# Nanobody variants against L-rhamnose 1-epimerase

The target is bacterial L-rhamnose 1-epimerase, an enzyme that interconverts the α and β forms of rhamnose. The site considered here spans helices, strands and loops.

Target sequence: MKRFGSVVRLRPEKEAEYRQLHAEVWPQVLDRITRSNIRNFTIFLRDGLLFSYLEYVGSDYDADMEAIAQDPHTREWWALTDLCQERMATSPDSQWAPMEQVFHHD

The binder is a nanobody of 118 residues, numbered sequentially rather than by an antibody scheme.

Starting sequence: EVQLVESGGGLVQPGRSLTLSCAASGFTAEDALMGWYRQAPGKQRELVAAIYLRYTDYADSVKGRFTISRDNAKNSIYLQMNSLRPEDTALYYCAANIRLFSYRKSYWGQGTQVTVSS

In silico complex, binder last:
């Protein structure tokens, strides 16, 4: 099992839309997440920052992420959510900036 | 090799129109999040307009005046800029966010200058 934390800035004018989208995430998007061996996918919001946490329980991370990237429902979903977000200045090559894990207790 | 080549910038008078073009190569524009950004002297680069699949979005300062579009046959995006104002003066960049396996990669063009003055 691997744990991933990430951060991205939420565009202030898009907060209501972002919250509404995540109040009723499409079932097909949720199914794709589960089928790619992601568990406990959680997004926190504070001070205009979105913090995500997820656990990966699979054996082939690249294949599971590629399956997400090729899923038509997920691509449509990402078009809506990506337009609500600003890229972090320190991670211009990714949508979500990865965070270093500094502590874990089971 | 991914390339983004902007064109269509220039000097125009306030209230006039201009069309920017961005030709993409090395990927299919329809499959990417593409957009126009601008940077005025002394300011941070800001999003102007974005297009991804059937969805578009605009900065508040340009809504109703600017229109982004994509021509899949030409693998290109465009920015129609109407009712131009001096504050629209900036270097305009085409950008693409392209899926590479488990992450996205951003690419930028070299920019095209738009100057709006009397």
């Amino acid at each position: 099992m691997k744990r991933f934390g990430s951060v991205v800035r939420l565009r202030p004018e898009k907060e209501a839309e972002y919250r509404q989208l995540h109040a009723e995430v499409w079932p097909q998007v949720l199914d794709r997440i589960t089928r790619s061996n992601i568990r406990n996918f959680t997004i926190f919001l504070r001070d205009g920052l979105l913090f995500s946490y997820l656990e990966y329980v699979g054996s082939d991370y690249d294949a599971d992420m590629e399956a997400i990237a090729q899923d038509p429902h997920t691509r449509e979903w990402w078009a809506l959510t990506d337009l609500c977000q600003e890229r972090m200045a320190t991670s211009p090559d990714s949508q979500w900036a990865p965070m270093e894990q500094v502590f874990h207790h089971d | 090799e991914v390339q983004l080549v902007e064109s269509g910038g220039g000097l125009v008078q306030p209230g006039r129109s201009l069309t920017l073009s961005c030709a993409a190569s090395g990927f299919t524009a329809e499959d990417a999040l593409m957009g126009w950004y601008r940077q005025a002297p002394g300011k941070q680069r800001e999003l102007v307009a974005a297009i991804y699949l059937r969805y578009t979005d605009y900065a508040d300062s340009v809504k109703g005046r600017f229109t982004i579009s994509r021509d899949n046959a030409k693998n290109s995006i465009y920015l129609q800029m109407n009712s131009l104002r001096p504050e629209d003066t900036a270097l305009y960049y085409c950008a693409a966010n392209i899926r590479l396996f488990s992450y996205r990669k951003s690419y930028w063009g070299q920019g095209t200058q738009v100057t709006v003055s009397s």

Every structure and binding effect described here is computed, and none is measured. Each variant is made from the current lead, the best design so far, and compared with it.

## CDR3 against the target's strands and loops

The starting design has no reliable pose, so its Asn97 and Ser102 have no assignable contacts. Does predicted binding survive the paired replacements p.Asn97Asp and p.Ser102Pro intact?

Result: Yes, and it improves, making this variant the current lead. Asp97 forms a salt bridge with target Arg87, and Pro102 rests against target Phe4. Charge pairing and a stiffer loop may both help, but their contributions cannot be separated.

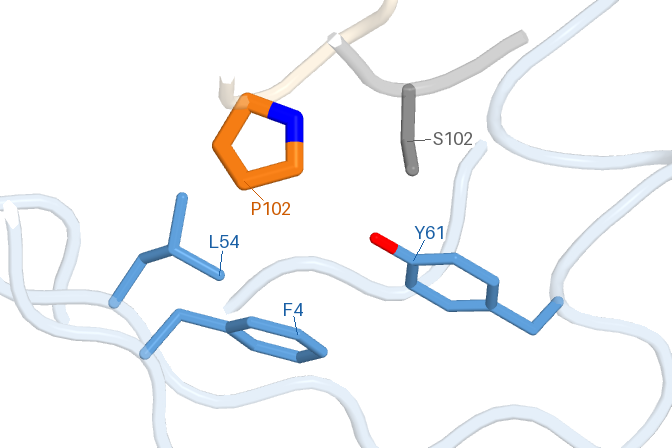
p.Ser102Pro near target Phe4, Leu54 and Tyr61, with the old binder laid onto the new pose, the old side chain gray, the new orange and target residues blue. Only one of the repeated predictions is pictured each time, with dashes for its possible hydrogen bonds; some don't hold up in repeat predictions, and the text doesn't count them.

Binder Pro102 touches target Phe4, while binder Ser106 hydrogen-bonds to target Arg87 and pairs backbones with target Asp93. Is a variant with p.Pro102Val and p.Ser106Asn predicted to bind less or more avidly than the current lead?

Result: Less avidly, with no dependable pose. Lost proline rigidity or a poorer fit beside target Arg87 could be responsible.

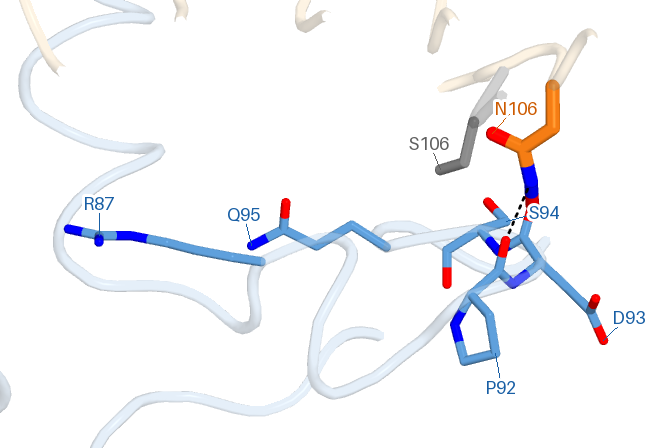
p.Ser106Asn beside target Arg87, Pro92 and Asp93.

## CDR2 and CDR3 across the helices and strands

In CDR2, Tyr55 hydrogen-bonds to target Glu76 and lies against it and its helical neighbors Ala79 and Leu80. Would p.Tyr55His hurt the binder's modelled grip?

Result: No, binding is expected to hold about steady, and the current lead keeps tyrosine. His55 retains the hydrogen bond and the packing with Ala79 and Leu80, so a smaller polar ring apparently suffices.

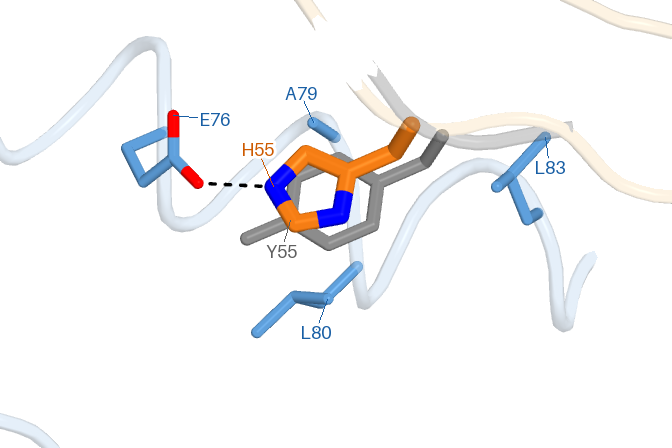
p.Tyr55His beside target Glu76, Ala79 and Leu80.

Pro102 in CDR3 meets Phe4 on a target strand. Does computed binding survive p.Pro102Trp intact?

Result: No, it weakens sharply, and no reliable pose emerges. The large indole probably cannot fit where the compact proline sits, and the loop also loses a backbone restraint.

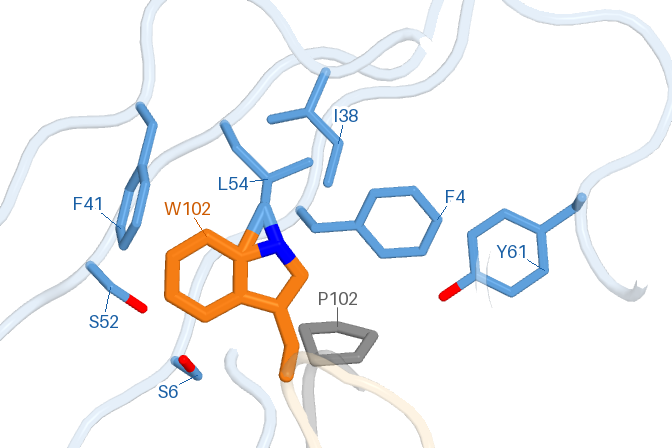
p.Pro102Trp among target Phe4, Phe41, Leu54 and Tyr61.

Ala50 in CDR2 only grazes target Leu83. Can you tell whether the p.Ala50Tyr variant is predicted to bind less or more avidly?

Result: Far less avidly, and the binder cannot be placed with confidence. A light contact need not mean spare room, and tyrosine may crowd the target helix.

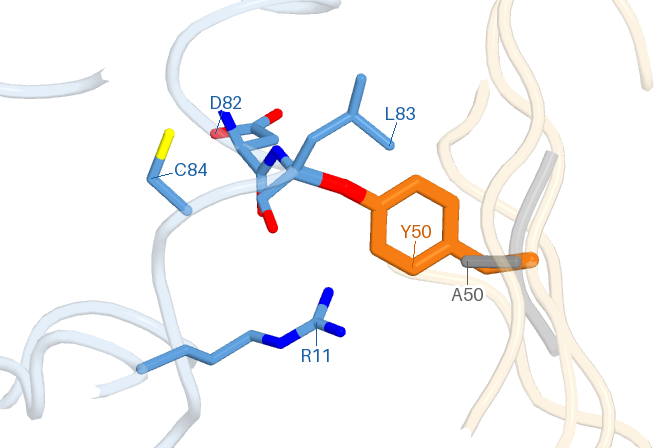
p.Ala50Tyr near target Arg11, Asp82 and Leu83.

Leu53 in CDR2 leans on target Arg75 and Ala79. Would p.Leu53Asp hurt the binder's grip?

Result: Yes, predicted binding weakens greatly, leaving no trustworthy pose. Although Arg75 offers an opposite charge, aspartate likely sacrifices nonpolar packing and may be repelled by target Glu76.

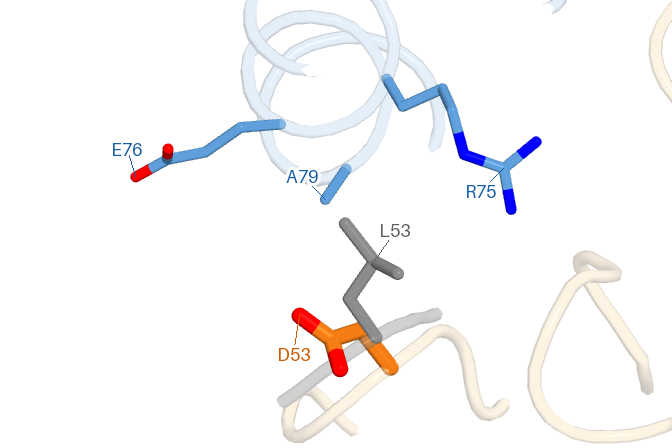
p.Leu53Asp beside target Arg75, Glu76 and Ala79.

Tyr103 in CDR3 contacts target Ser6, Trp96 and Pro98. Does modelled binding survive p.Tyr103Phe intact?

Result: Yes, essentially intact, and the current lead stands. Phe103 keeps those contacts and adds target Phe4, while binder Ser106 gains packing against target Arg87. The tyrosine hydroxyl seems dispensable.

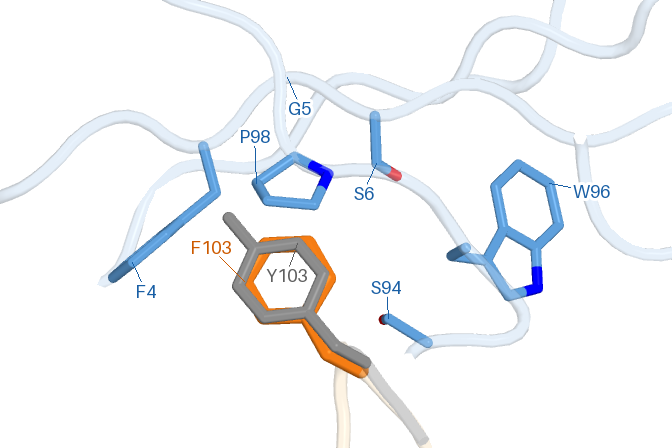
p.Tyr103Phe among target Phe4, Ser6, Trp96 and Pro98.

Take the same Tyr103, against target Ser6, Trp96 and Pro98. Is the p.Tyr103Asp variant expected to bind less or more avidly?

Result: Less avidly, without a reliable pose. Since phenylalanine is tolerated, the likely cost is trading an aromatic ring for a charge on a largely nonpolar patch.

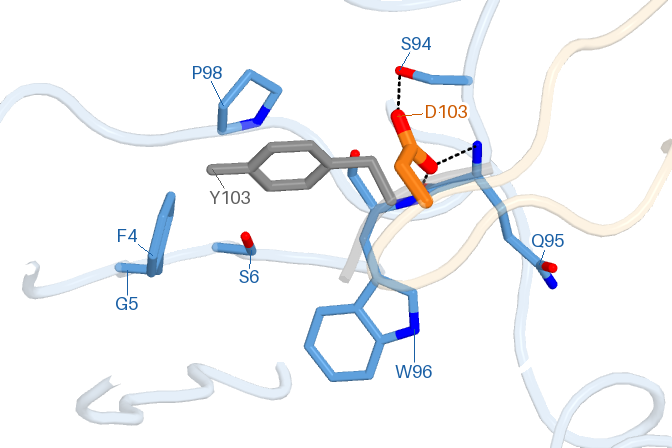
p.Tyr103Asp among target Ser6, Trp96 and Pro98.

## Charged side chains of CDR2 and CDR3

Asp97 in CDR3 forms a salt bridge with Arg87 in a target loop. Would p.Asp97Tyr loosen the binder's hold?

Result: Yes, computed binding falls steeply, and the pose becomes uncertain. Tyrosine removes the charge and adds bulk, suggesting that a small acid suits this position.

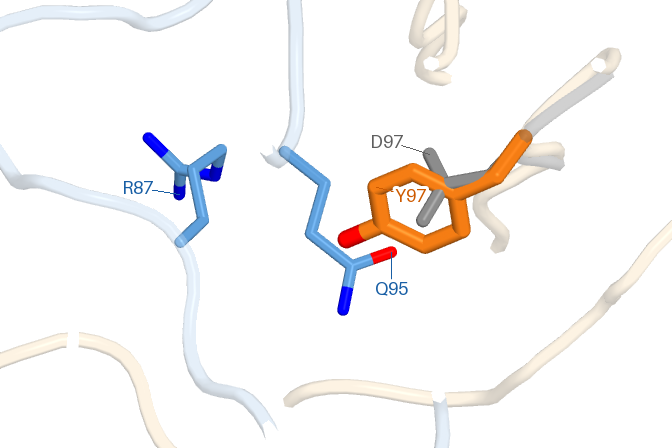
p.Asp97Tyr beside target Arg87 and Gln95.

Asp57 in CDR2 makes salt bridges with target Arg11 and Lys14. Does predicted binding survive p.Asp57Leu intact?

Result: Yes, and it improves, so Leu57 joins the current lead. It packs against target Arg11 and Leu83, while binder Arg99 comes against target Arg75 despite their like charges. Exposed salt bridges compete with water, so nonpolar packing may be worth more here.

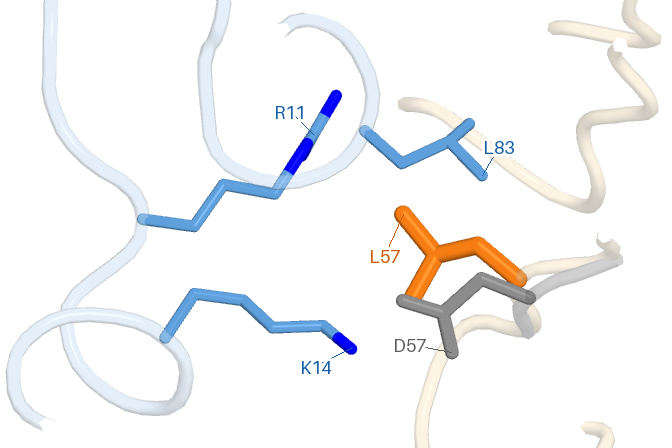
p.Asp57Leu near target Arg11, Lys14 and Leu83.

Arg104 in CDR3 lies against target Trp78, Asp82 and Gln95, with a salt bridge to Asp82 and a backbone hydrogen bond to Gln95. Would you say the p.Arg104Ser variant is predicted to bind less or more avidly?

Result: Far more avidly, and it becomes the current lead. Ser104 hydrogen-bonds to the backbone of target Gln95 and Trp96, and its own backbone pairs with that of Trp96. Binder Arg99 leaves target Arg75 and takes over the Asp82 salt bridge. Binder Leu33 gains contact with target Asp82 and Leu83, although binder Tyr103 loses Trp96. The small serine plausibly relieves crowding between arginines and lets CDR3 settle against the target loop.

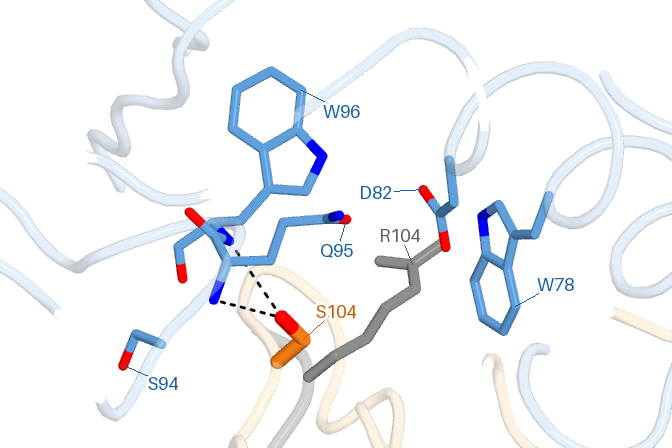
p.Arg104Ser among target Trp78, Asp82, Gln95 and Trp96.

Arg99 in CDR3 now rests on target Trp78 and pairs with target Asp82. Would p.Arg99Tyr hurt the binder's grip?

Result: Yes, modelled binding weakens greatly. Tyr99 touches both residues but offers Asp82 a hydrogen bond in place of the salt bridge. Binder Tyr52 loses contact with Asp82, and binder Ser104 loses its bonds to target Trp96. New packing of binder Tyr103 on target Phe4 and Trp96 apparently cannot offset these losses and the missing charge.

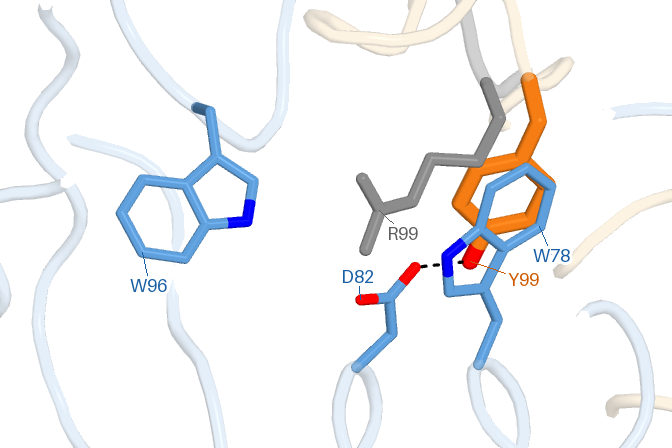
p.Arg99Tyr beside target Trp78, Asp82 and Trp96.

## Around target Arg87 and the helices

Ser106 in CDR3 hydrogen-bonds to target Arg87 and sits against target Asp93, backbone bonded to backbone. Does computed binding survive p.Ser106Tyr intact?

Result: No, it weakens severely. Tyr106 keeps the Asp93 contacts and lies against Arg87, but no longer hydrogen-bonds to it. Arg87 also loses its bonds to binder Tyr37 and Asp97, the latter now close to the like-charged target Asp82. Binder Ser104 loses its backbone pairing with target Trp96. The bulky ring seems to disrupt a whole polar network.

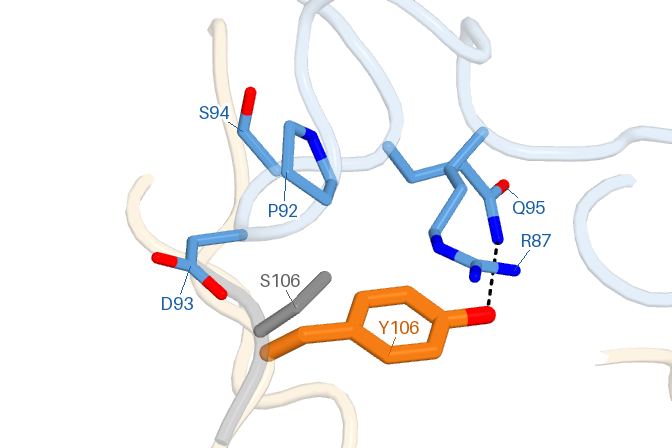
p.Ser106Tyr beside target Arg87, Asp93 and Gln95.

Asp31 in CDR1 forms a salt bridge with target Arg75. Is the p.Asp31Gln variant predicted to bind less or more avidly than the current lead?

Result: About equally avidly, so Asp31 stays. Gln31 only brushes Arg75, suggesting that this salt bridge contributes little.

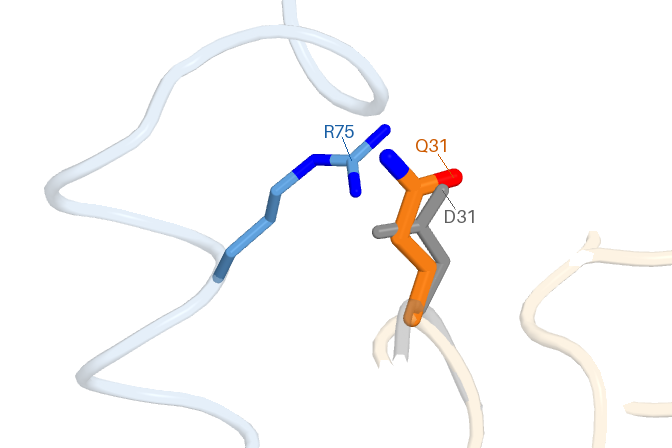
p.Asp31Gln beside target Arg75.

Tyr52 in CDR2 covers target Trp78, Ala79 and Asp82. Would p.Tyr52Phe hurt the binder's grip?

Result: No, predicted binding stays about level, and the current lead is unchanged. Phe52 covers the same residues, so the ring probably matters more than the hydroxyl.

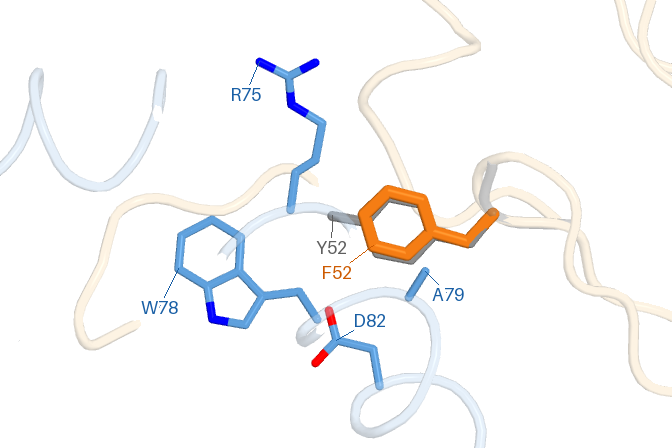
p.Tyr52Phe beside target Trp78, Ala79 and Asp82.

Arg54 in CDR2 forms a salt bridge with target Glu76, while Arg99 in CDR3 pairs with target Asp82 and touches target Trp78. Does modelled binding survive p.Arg54Tyr together with p.Arg99Ser?

Result: No, it weakens greatly. Tyr54 hydrogen-bonds to Glu76 and Ser99 still touches Trp78, but the salt bridges are gone. Binder Leu33 loses Asp82 and binder Ser104 loses its bonds to target Trp96, though the backbone of binder Phe101 gains a hydrogen bond to target Tyr61. The p.Arg99Tyr result makes position 99 a plausible cause, but the share due to position 54 is unknown.

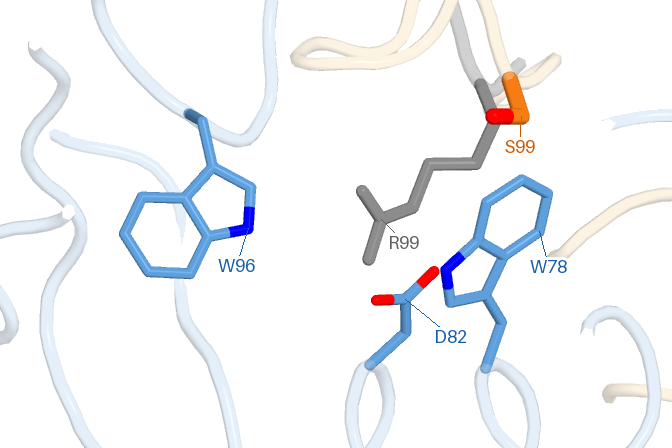
p.Arg99Ser beside target Trp78, Asp82 and Trp96.

Phe101 in CDR3 nestles among target Ile38, Phe41, Leu54, Met65, Ile68 and Trp78. Is the p.Phe101Ile variant expected to bind less or more avidly?

Result: Far less avidly. Ile101 keeps Met65, Ile68 and Trp78, and its backbone hydrogen-bonds to target Tyr61, but it no longer reaches Ile38, Phe41 or Leu54. Binder Ser104 loses hydrogen bonds to target Gln95 and Trp96, and binder Leu53 loses contact with target Glu76. The shorter, branched side chain probably leaves this hydrophobic pocket partly empty.

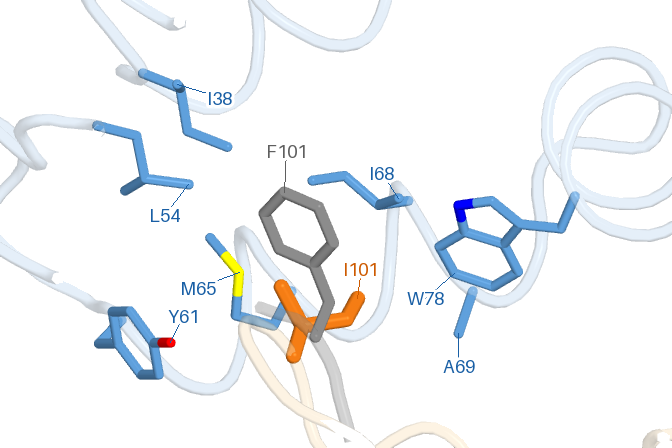
p.Phe101Ile among target Ile38, Leu54, Met65, Ile68 and Trp78.

## The whole interface

The best design overall carries p.Asp57Leu, p.Asn97Asp, p.Ser102Pro and p.Arg104Ser. It is predicted to bind far better than the start, with a confidently modelled interface.

Final sequence: EVQLVESGGGLVQPGRSLTLSCAASGFTAEDALMGWYRQAPGKQRELVAAIYLRYTLYADSVKGRFTISRDNAKNSIYLQMNSLRPEDTALYYCAADIRLFPYSKSYWGQGTQVTVSS

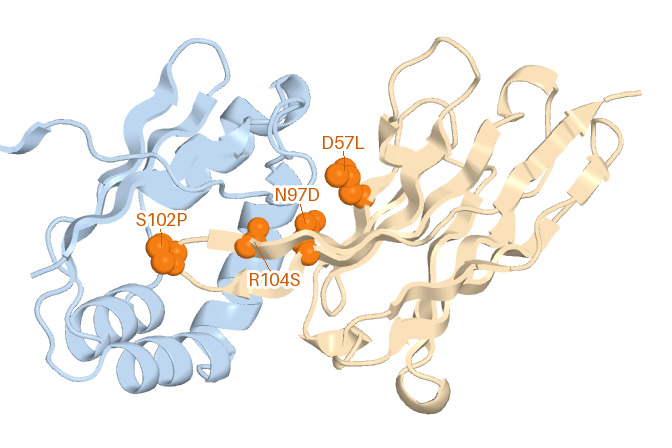
The final complex, with the target pale blue, the binder pale orange and side chains that differ from the start as orange spheres.

The predictions favor an interface carried largely by CDR3. Phe101 fills the target's hydrophobic pocket, followed by a compact proline at 102 and an aromatic ring at 103. An acid at 97 suits target Arg87, and arginine at 99 suits target Asp82. Small hydrogen-bonding serines fit binder positions 104 and 106, against the target's loops.

In CDR2, the predictions favor a small residue at 50 and leucine over aspartate at 53 and 57. There is latitude for phenylalanine at 52, histidine at 55 and, in CDR1, glutamine at 31. They argue against bulky rings at binder positions 50, 97, 102 and 106, aspartate at 103, arginine at 104, shrinking Phe101 to isoleucine, and giving up the charge at 97 or 99.